Student: The target is an HPr family phosphocarrier protein from Victivallales, with this sequence: MTFMGEKNVFEQEITVDNAMGLHARPAAQLVRIASGYDASMSVEKLDDDGEVADCRSVLSLLMLAAGRGTRLLLRVSGPQAEEAFRAAVDFFTSKFGEE

The starting minibinder has 94 residues: SEELSEKIKRLLRRFGRKAGESRAFRLVRELKLEDIFAKSYSDEELAEIFKKNRDIRENFIQLTFEMYKFFRKEGDEEAERKAREILEELERYL

Predicted complex (target, then binder):
Amino acid sequence: MTFMGEKNVFEQEITVDNAMGLHARPAAQLVRIASGYDASMSVEKLDDDGEVADCRSVLSLLMLAAGRGTRLLLRVSGPQAEEAFRAAVDFFTSKFGEE
Amino acid sequence: SEELSEKIKRLLRRFGRKAGESRAFRLVRELKLEDIFAKSYSDEELAEIFKKNRDIRENFIQLTFEMYKFFRKEGDEEAERKAREILEELERYL
Repeated sequence: MTFMGEKNVFEQEITVDNAMGLHARPAAQLVRIASGYDASMSVEKLDDDGEVADCRSVLSLLMLAAGRGTRLLLRVSGPQAEEAFRAAVDFFTSKFGEE
Repeated sequence: SEELSEKIKRLLRRFGRKAGESRAFRLVRELKLEDIFAKSYSDEELAEIFKKNRDIRENFIQLTFEMYKFFRKEGDEEAERKAREILEELERYL
């Protein structure tokens, strides 16, 4: 966990570990997590030219086509960044609750 | 304006005409939405269904995304736009 900049920025590399990847169910769940906090949350696909998805947009997340093994940089900032960050990290490391 | 369930059904009919009726039918069946599409729902009724059955909302999202990808690939800009708008509307049922 790295605090950077003026707005409590937290970043961590996450690898998508579930068999079906970031499909509609986990995408909708991540949107619900991001929407529960006063924070900005994004994921950046590290293995391509930096495609970035806003975690408040289900279409944005689905368009990443983040399958199993995809490396994402999770970035969270704002007044509740630490709480949002922990919730998102837990969600990713639980394999979206699917396995 | 038009209820979300009717927007989705109309888009699905357009999908069936362009992608094939059997493909549309299989997609709906794979997502377990056939009983839902047998009825008409107000937006309020659909919101209550989503609260009680998050899998149903997620499956509507998946269905609409599959149609979105198809229409985008086909260059059907109006249907692509309608699919995107439906996805944004489905997001609001958290």

Where does it sit?

Tutor: On a mostly helical site. The target offers nonpolar Ala24, Ala28, Val31, Val58, Leu59, Leu62 and Met63, along with Arg25, Arg32 and the loop residues His23, Arg56 and Ser57. Every effect on binding here is a computational judgement of a modelled structure, with nothing measured. Each mutant is made from the best design so far, called the reference, and compared with it.

Student: The binder's Phe65 rests against target Leu59, Leu62 and Met63. Is it fair to say Phe65His outperforms the start?

Tutor: No, it is predicted to underperform. The binder has no reliable placement, so new contacts are unknown. A smaller, polar ring probably suits this greasy patch poorly.

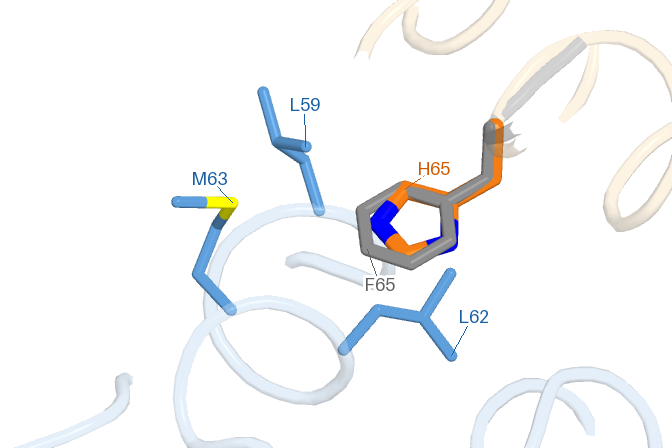
Phe65His overlaid on the reference pose, with the old side chain gray, the new one orange, and target Leu59, Leu62 and Met63 blue. Here and below, any dashes link polar atoms that lie close in one sampled model; some don't hold up in repeat predictions, and the text doesn't count them.

Student: The binder's Gln62 touches target Ala24 and hydrogen-bonds to its backbone. What's the likely effect of Gln62Tyr with Phe65Trp?

Tutor: Likely a loss in binding, with no dependable pose. Losing the amide could cost that bond, and tryptophan may be too bulky, but the effects can't be separated.

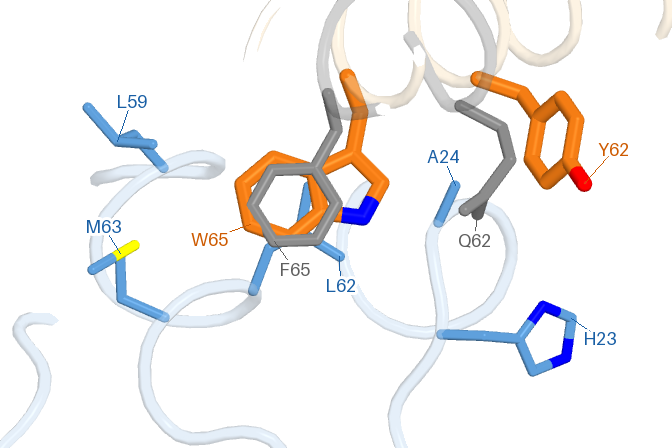
Gln62Tyr and Phe65Trp with target His23, Ala24, Leu59, Leu62 and Met63.

Student: The binder's Leu87, like Phe65, touches target Leu59. What consequence does Phe65Tyr with Leu87Lys have?

Tutor: Predicted binding becomes weaker, and the placement is uncertain. Both swaps bring polar groups toward a nonpolar surface, so either could be responsible.

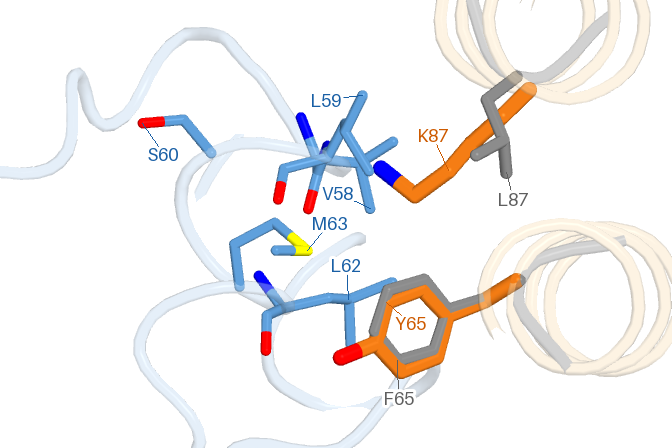
Phe65Tyr and Leu87Lys overlaid on the reference pose, with target Val58, Leu59, Leu62 and Met63.

Student: Would Phe65Asn, at that same patch, strengthen the grip?

Tutor: No, it weakens the modelled grip, and no clear pose emerges. A small amide presumably can't replace the ring's broad hydrophobic surface.

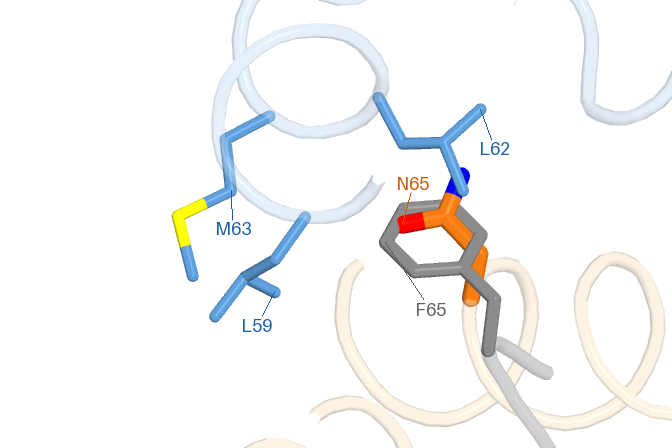
Phe65Asn with target Leu59, Leu62 and Met63.

Student: The binder's Arg72 only grazes target Met63. Does Arg72Ile outperform the reference?

Tutor: No, it is expected to underperform. Its placement is unresolved, and so faint an original contact doesn't explain the loss.

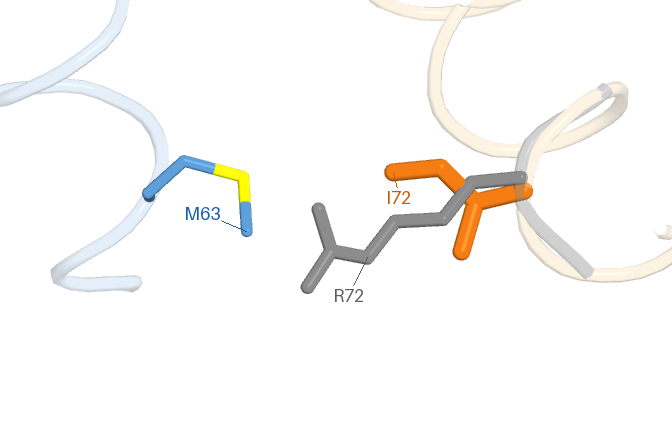
Arg72Ile overlaid on the reference pose, with target Met63.

Student: The binder's Glu91 lies against target Ser57 and Val58, hydrogen-bonding to the latter's backbone. What is Glu91Asn likely to do?

Tutor: Likely a large gain in binding, and this mutant becomes the reference. Asn91 keeps both interactions with target Val58, no longer leans on Ser57, and adds a hydrogen bond to the backbone of Arg56. The shorter, neutral amide seems a better partner for this stretch of backbone.

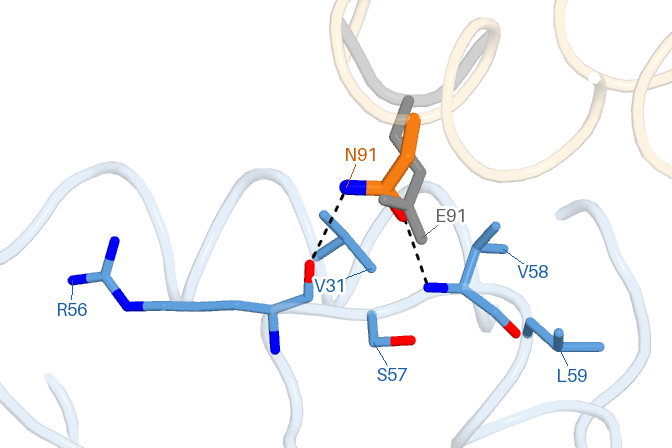
Glu91Asn with target Arg56, Ser57 and Val58.

Student: The binder's Arg57 sits near target Arg32, positive beside positive. What does Arg57Tyr mean for binding?

Tutor: Computed binding becomes much weaker. Tyr57 only brushes target Ala28, and the binder's Leu94 loses its contact with that alanine. Disturbed packing may outweigh any relief from repulsion.

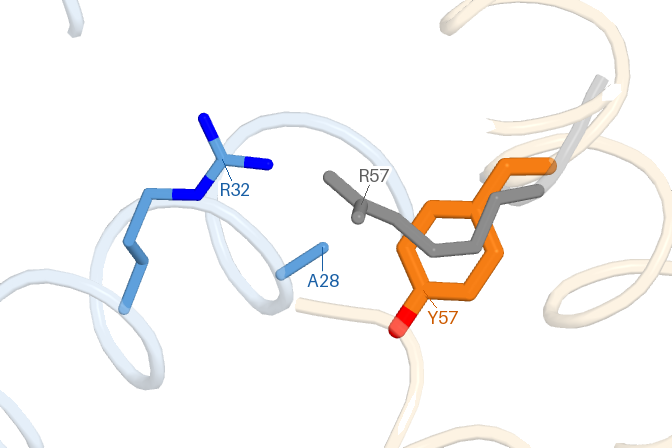
Arg57Tyr with target Ala28 and Arg32.

Student: The binder's Glu58 rests on target Arg25. Would Glu58Asp tighten the grip?

Tutor: Yes, it strengthens predicted binding and is carried forward. Asp58 still touches target Arg25. The shorter acid may sit more comfortably beside that positive charge, though the contacts don't reveal why.

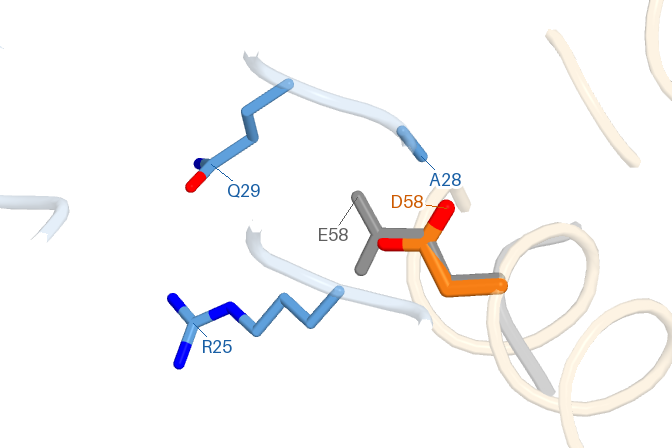
Glu58Asp with target Arg25, Ala28 and Gln29.

Student: The binder's Phe60 has no consistent target contact, while its Tyr68 meets target Leu59 and Met63. Does Phe60Leu with Tyr68Phe beat the reference?

Tutor: Yes, it is predicted to outperform it, and both swaps stay. Phe68 keeps the same partners, and Leu60 gains none. Dropping a hydroxyl beside nonpolar residues could help, but so could a change within the binder at position 60.

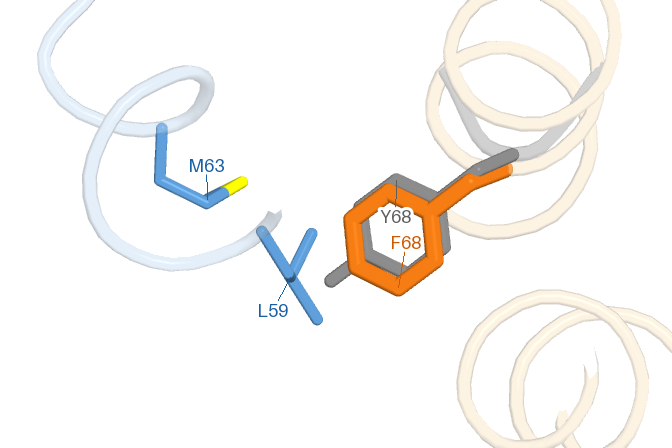
Tyr68Phe with target Leu59 and Met63.

Student: The binder's Phe65 and Phe68 now share target Leu59 and Met63. What's the likely effect of Phe65Tyr with Phe68Ser?

Tutor: Likely a large loss in binding. Tyr65 touches target Leu62 and hydrogen-bonds to its backbone but leaves Leu59 and Met63, while Ser68 makes no lasting contact. The new bond apparently can't repay the lost hydrophobic packing.

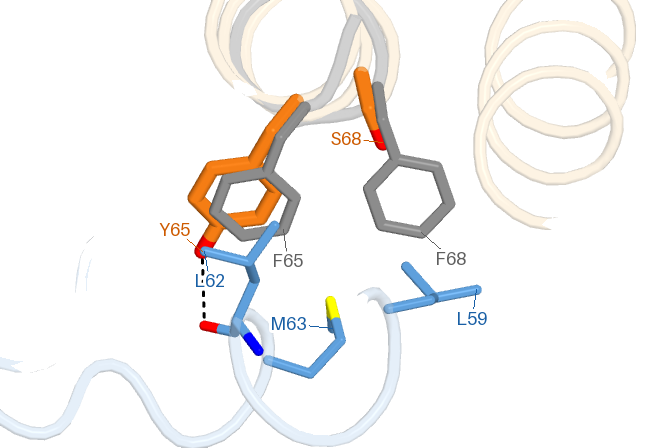
Phe65Tyr and Phe68Ser with target Leu59, Leu62 and Met63.

Student: The binder's Arg54 is also near target Arg32, and its Asn91 bonds to the target backbone at Arg56 and Val58. What follows from Arg54Gly with Asn91Met?

Tutor: Modelled binding becomes far weaker. Gly54 has no stable target contact, Met91 touches target Val58 without either hydrogen bond, and the binder's Phe68 loses target Met63. The missing bonds are a plausible cause, though glycine may also loosen its helix.

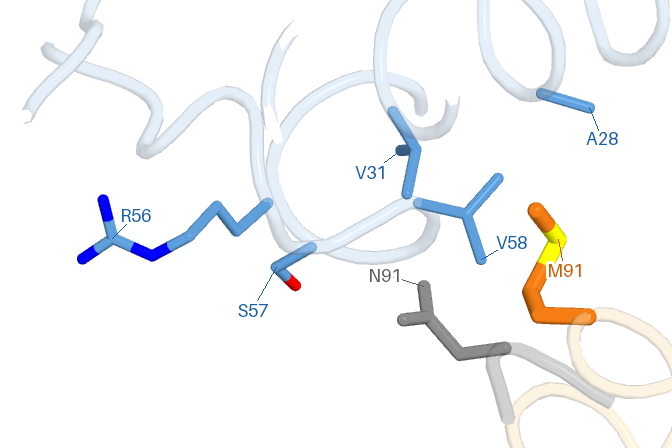
Asn91Met with target Val31, Arg56, Ser57 and Val58.

Student: Would Leu87Phe, where the binder's leucine meets target Leu59, strengthen the grip?

Tutor: No, the predicted grip weakens sharply. Phe87 reaches target Val58, Leu59 and Leu62, and the binder's Arg54 is no longer close to target Arg32. Those changes look favorable and don't explain the result; perhaps the larger ring shifts the binder's seating.

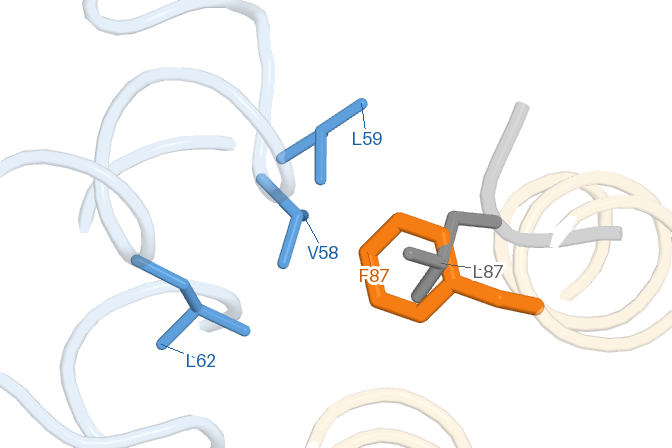
Leu87Phe with target Val58, Leu59 and Leu62.

Student: In the reference, the binder's Arg54 still neighbors target Arg32, and its Ala79 has no regular target partner. Does Arg54Pro with Ala79Gly do better?

Tutor: Yes, it is predicted to outperform the reference and replaces it. Neither new residue holds a target contact. Removing the repulsion may help, as might a change in helix shape, but neither swap can take the credit alone.

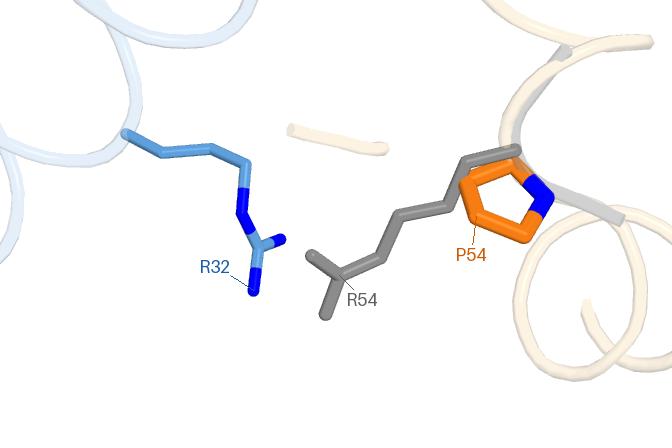
Arg54Pro with target Arg32.

Student: The binder's Ile61 nestles against target Ala24 and Val58, and its Phe68 against target Leu59 and Met63. What's the likely effect of Ile61Lys with Phe68Tyr?

Tutor: Likely a large loss, with no trustworthy pose. Burying lysine's charge would plausibly be costly, although the restored hydroxyl may contribute.

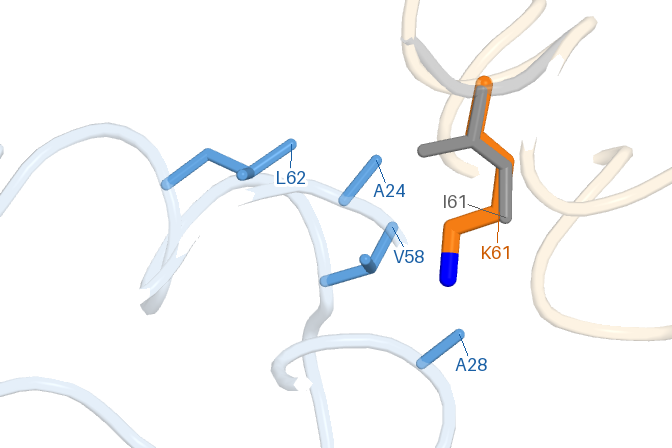
Ile61Lys overlaid on the reference pose, with target Ala24, Ala28, Val58 and Leu62.

Student: The binder's terminal Leu94 touches target Ala28 and Val31, and its backbone hydrogen-bonds to target Arg32. What consequence does Leu94Gln have?

Tutor: Predicted binding becomes much weaker. Gln94 merely skims target Arg32, and the binder's Asn91 loses its bond to target Val58. Leucine seems to pin down this end of the binder through nonpolar packing.

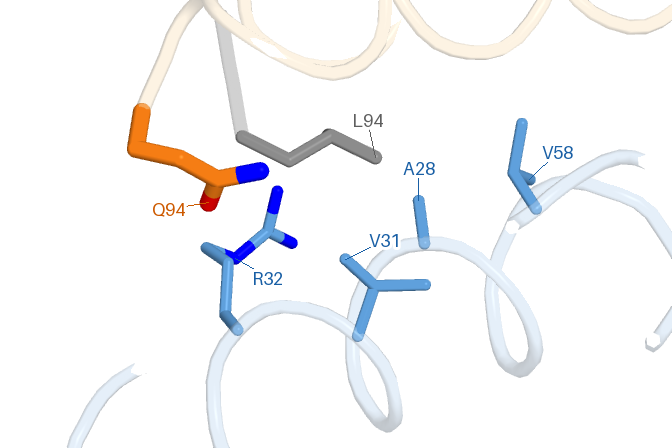
Leu94Gln with target Ala28, Val31, Arg32 and Val58.

Student: Would Phe65Tyr with Asn91Tyr improve the grip? That alters the ring on target Leu59, Leu62 and Met63, and the amide bonded to target Arg56 and Val58.

Tutor: No, the computed grip is far weaker, and the pose is unsettled. Tyrosine may be too large to reproduce asparagine's bonds, while position 65 again brings a hydroxyl to a greasy patch.

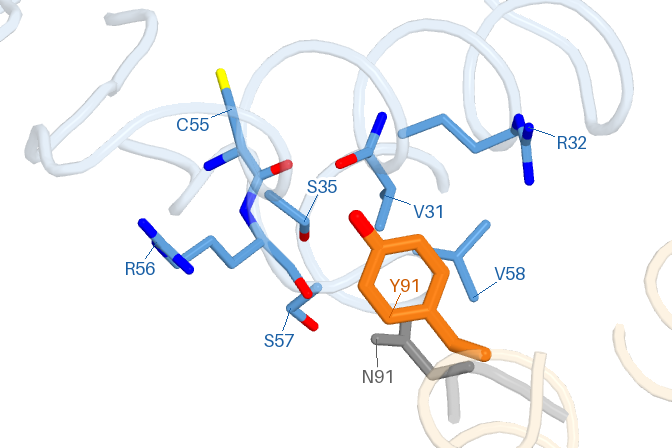
Asn91Tyr overlaid on the reference pose, with target Val31, Arg32, Arg56, Ser57 and Val58.

Student: Phe65Val with Phe68Leu replaces both rings over target Leu59 and Met63. Does that mutant outperform the reference?

Tutor: No, it is predicted to fall far short, without a reliable placement. Both residues remain nonpolar, which suggests that size or ring shape matters at one or both positions.

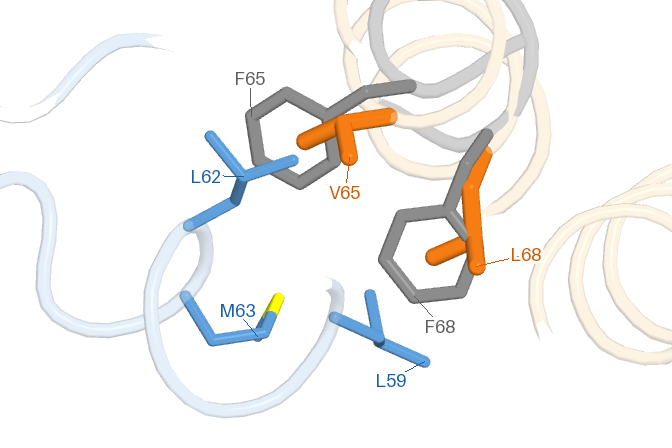
Phe65Val and Phe68Leu overlaid on the reference pose, with target Leu59, Leu62 and Met63.

Student: The binder's Asp58 meets target Arg25, and its Leu94 meets target Ala28, Val31 and Arg32. What's the likely effect of Asp58Glu with Leu94Phe?

Tutor: Likely a large loss in binding. Glu58 forms a salt bridge with target Arg25, and Phe94 lies against target Ala28, Val31 and Arg32 but lacks the backbone hydrogen bond. The ring may fit poorly, yet glutamate already trails aspartate in the earlier comparison, so both could contribute.

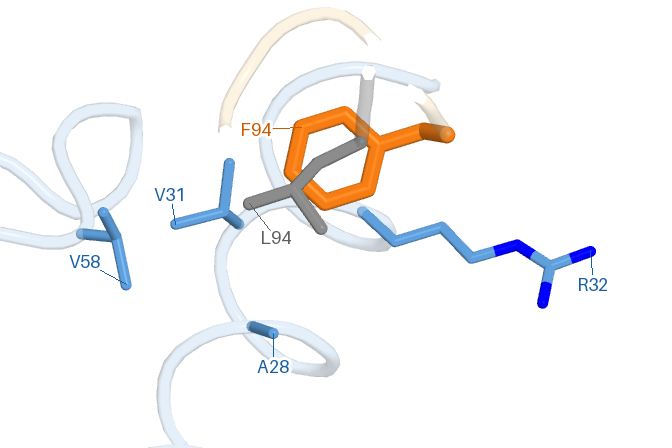
Leu94Phe with target Ala28, Val31, Arg32 and Val58.

Student: Which design is best overall?

Tutor: The one carrying Arg54Pro, Glu58Asp, Phe60Leu, Tyr68Phe, Ala79Gly and Glu91Asn. It has a confidently modelled interface and is predicted to bind far better than the start: SEELSEKIKRLLRRFGRKAGESRAFRLVRELKLEDIFAKSYSDEELAEIFKKNPDIRDNLIQLTFEMFKFFRKEGDEEGERKAREILEELNRYL

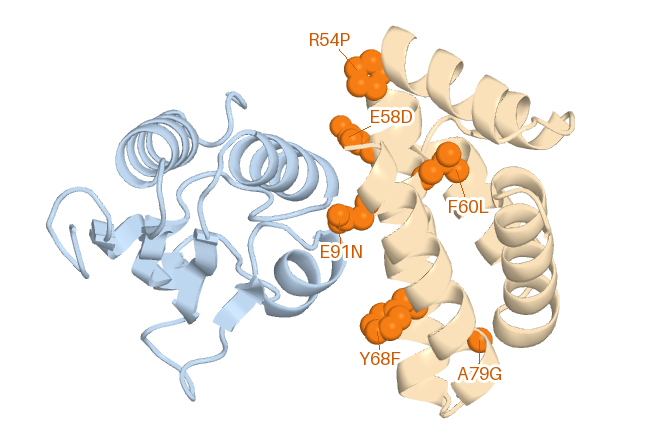
The final complex, with the target pale blue, the binder pale orange and side chains that differ from the start as orange spheres.

Student: So what does this target want from a binder?

Tutor: The predictions favor a closely fitted nonpolar core: phenylalanines at binder positions 65 and 68 over the target's Leu59, Leu62 and Met63 patch, with Leu87 alongside. The binder's Ile61 covers target Ala24 and Val58, and its Leu94 covers target Ala28 and Val31.

Around that core, they favor neutral amides that reach the target's backbone: binder Asn91 at target Arg56 and Val58, and binder Gln62, never swapped alone, at target Ala24. Binder position 58 does better with the shorter acid beside target Arg25.

They disfavor polar or smaller residues in the core and extra bulk at binder position 87. They also favor keeping the binder's Arg57 and Arg72 over the replacements tried. An added contact or a removed repulsion is no assurance of better predicted binding, especially when existing packing or backbone hydrogen bonds are lost.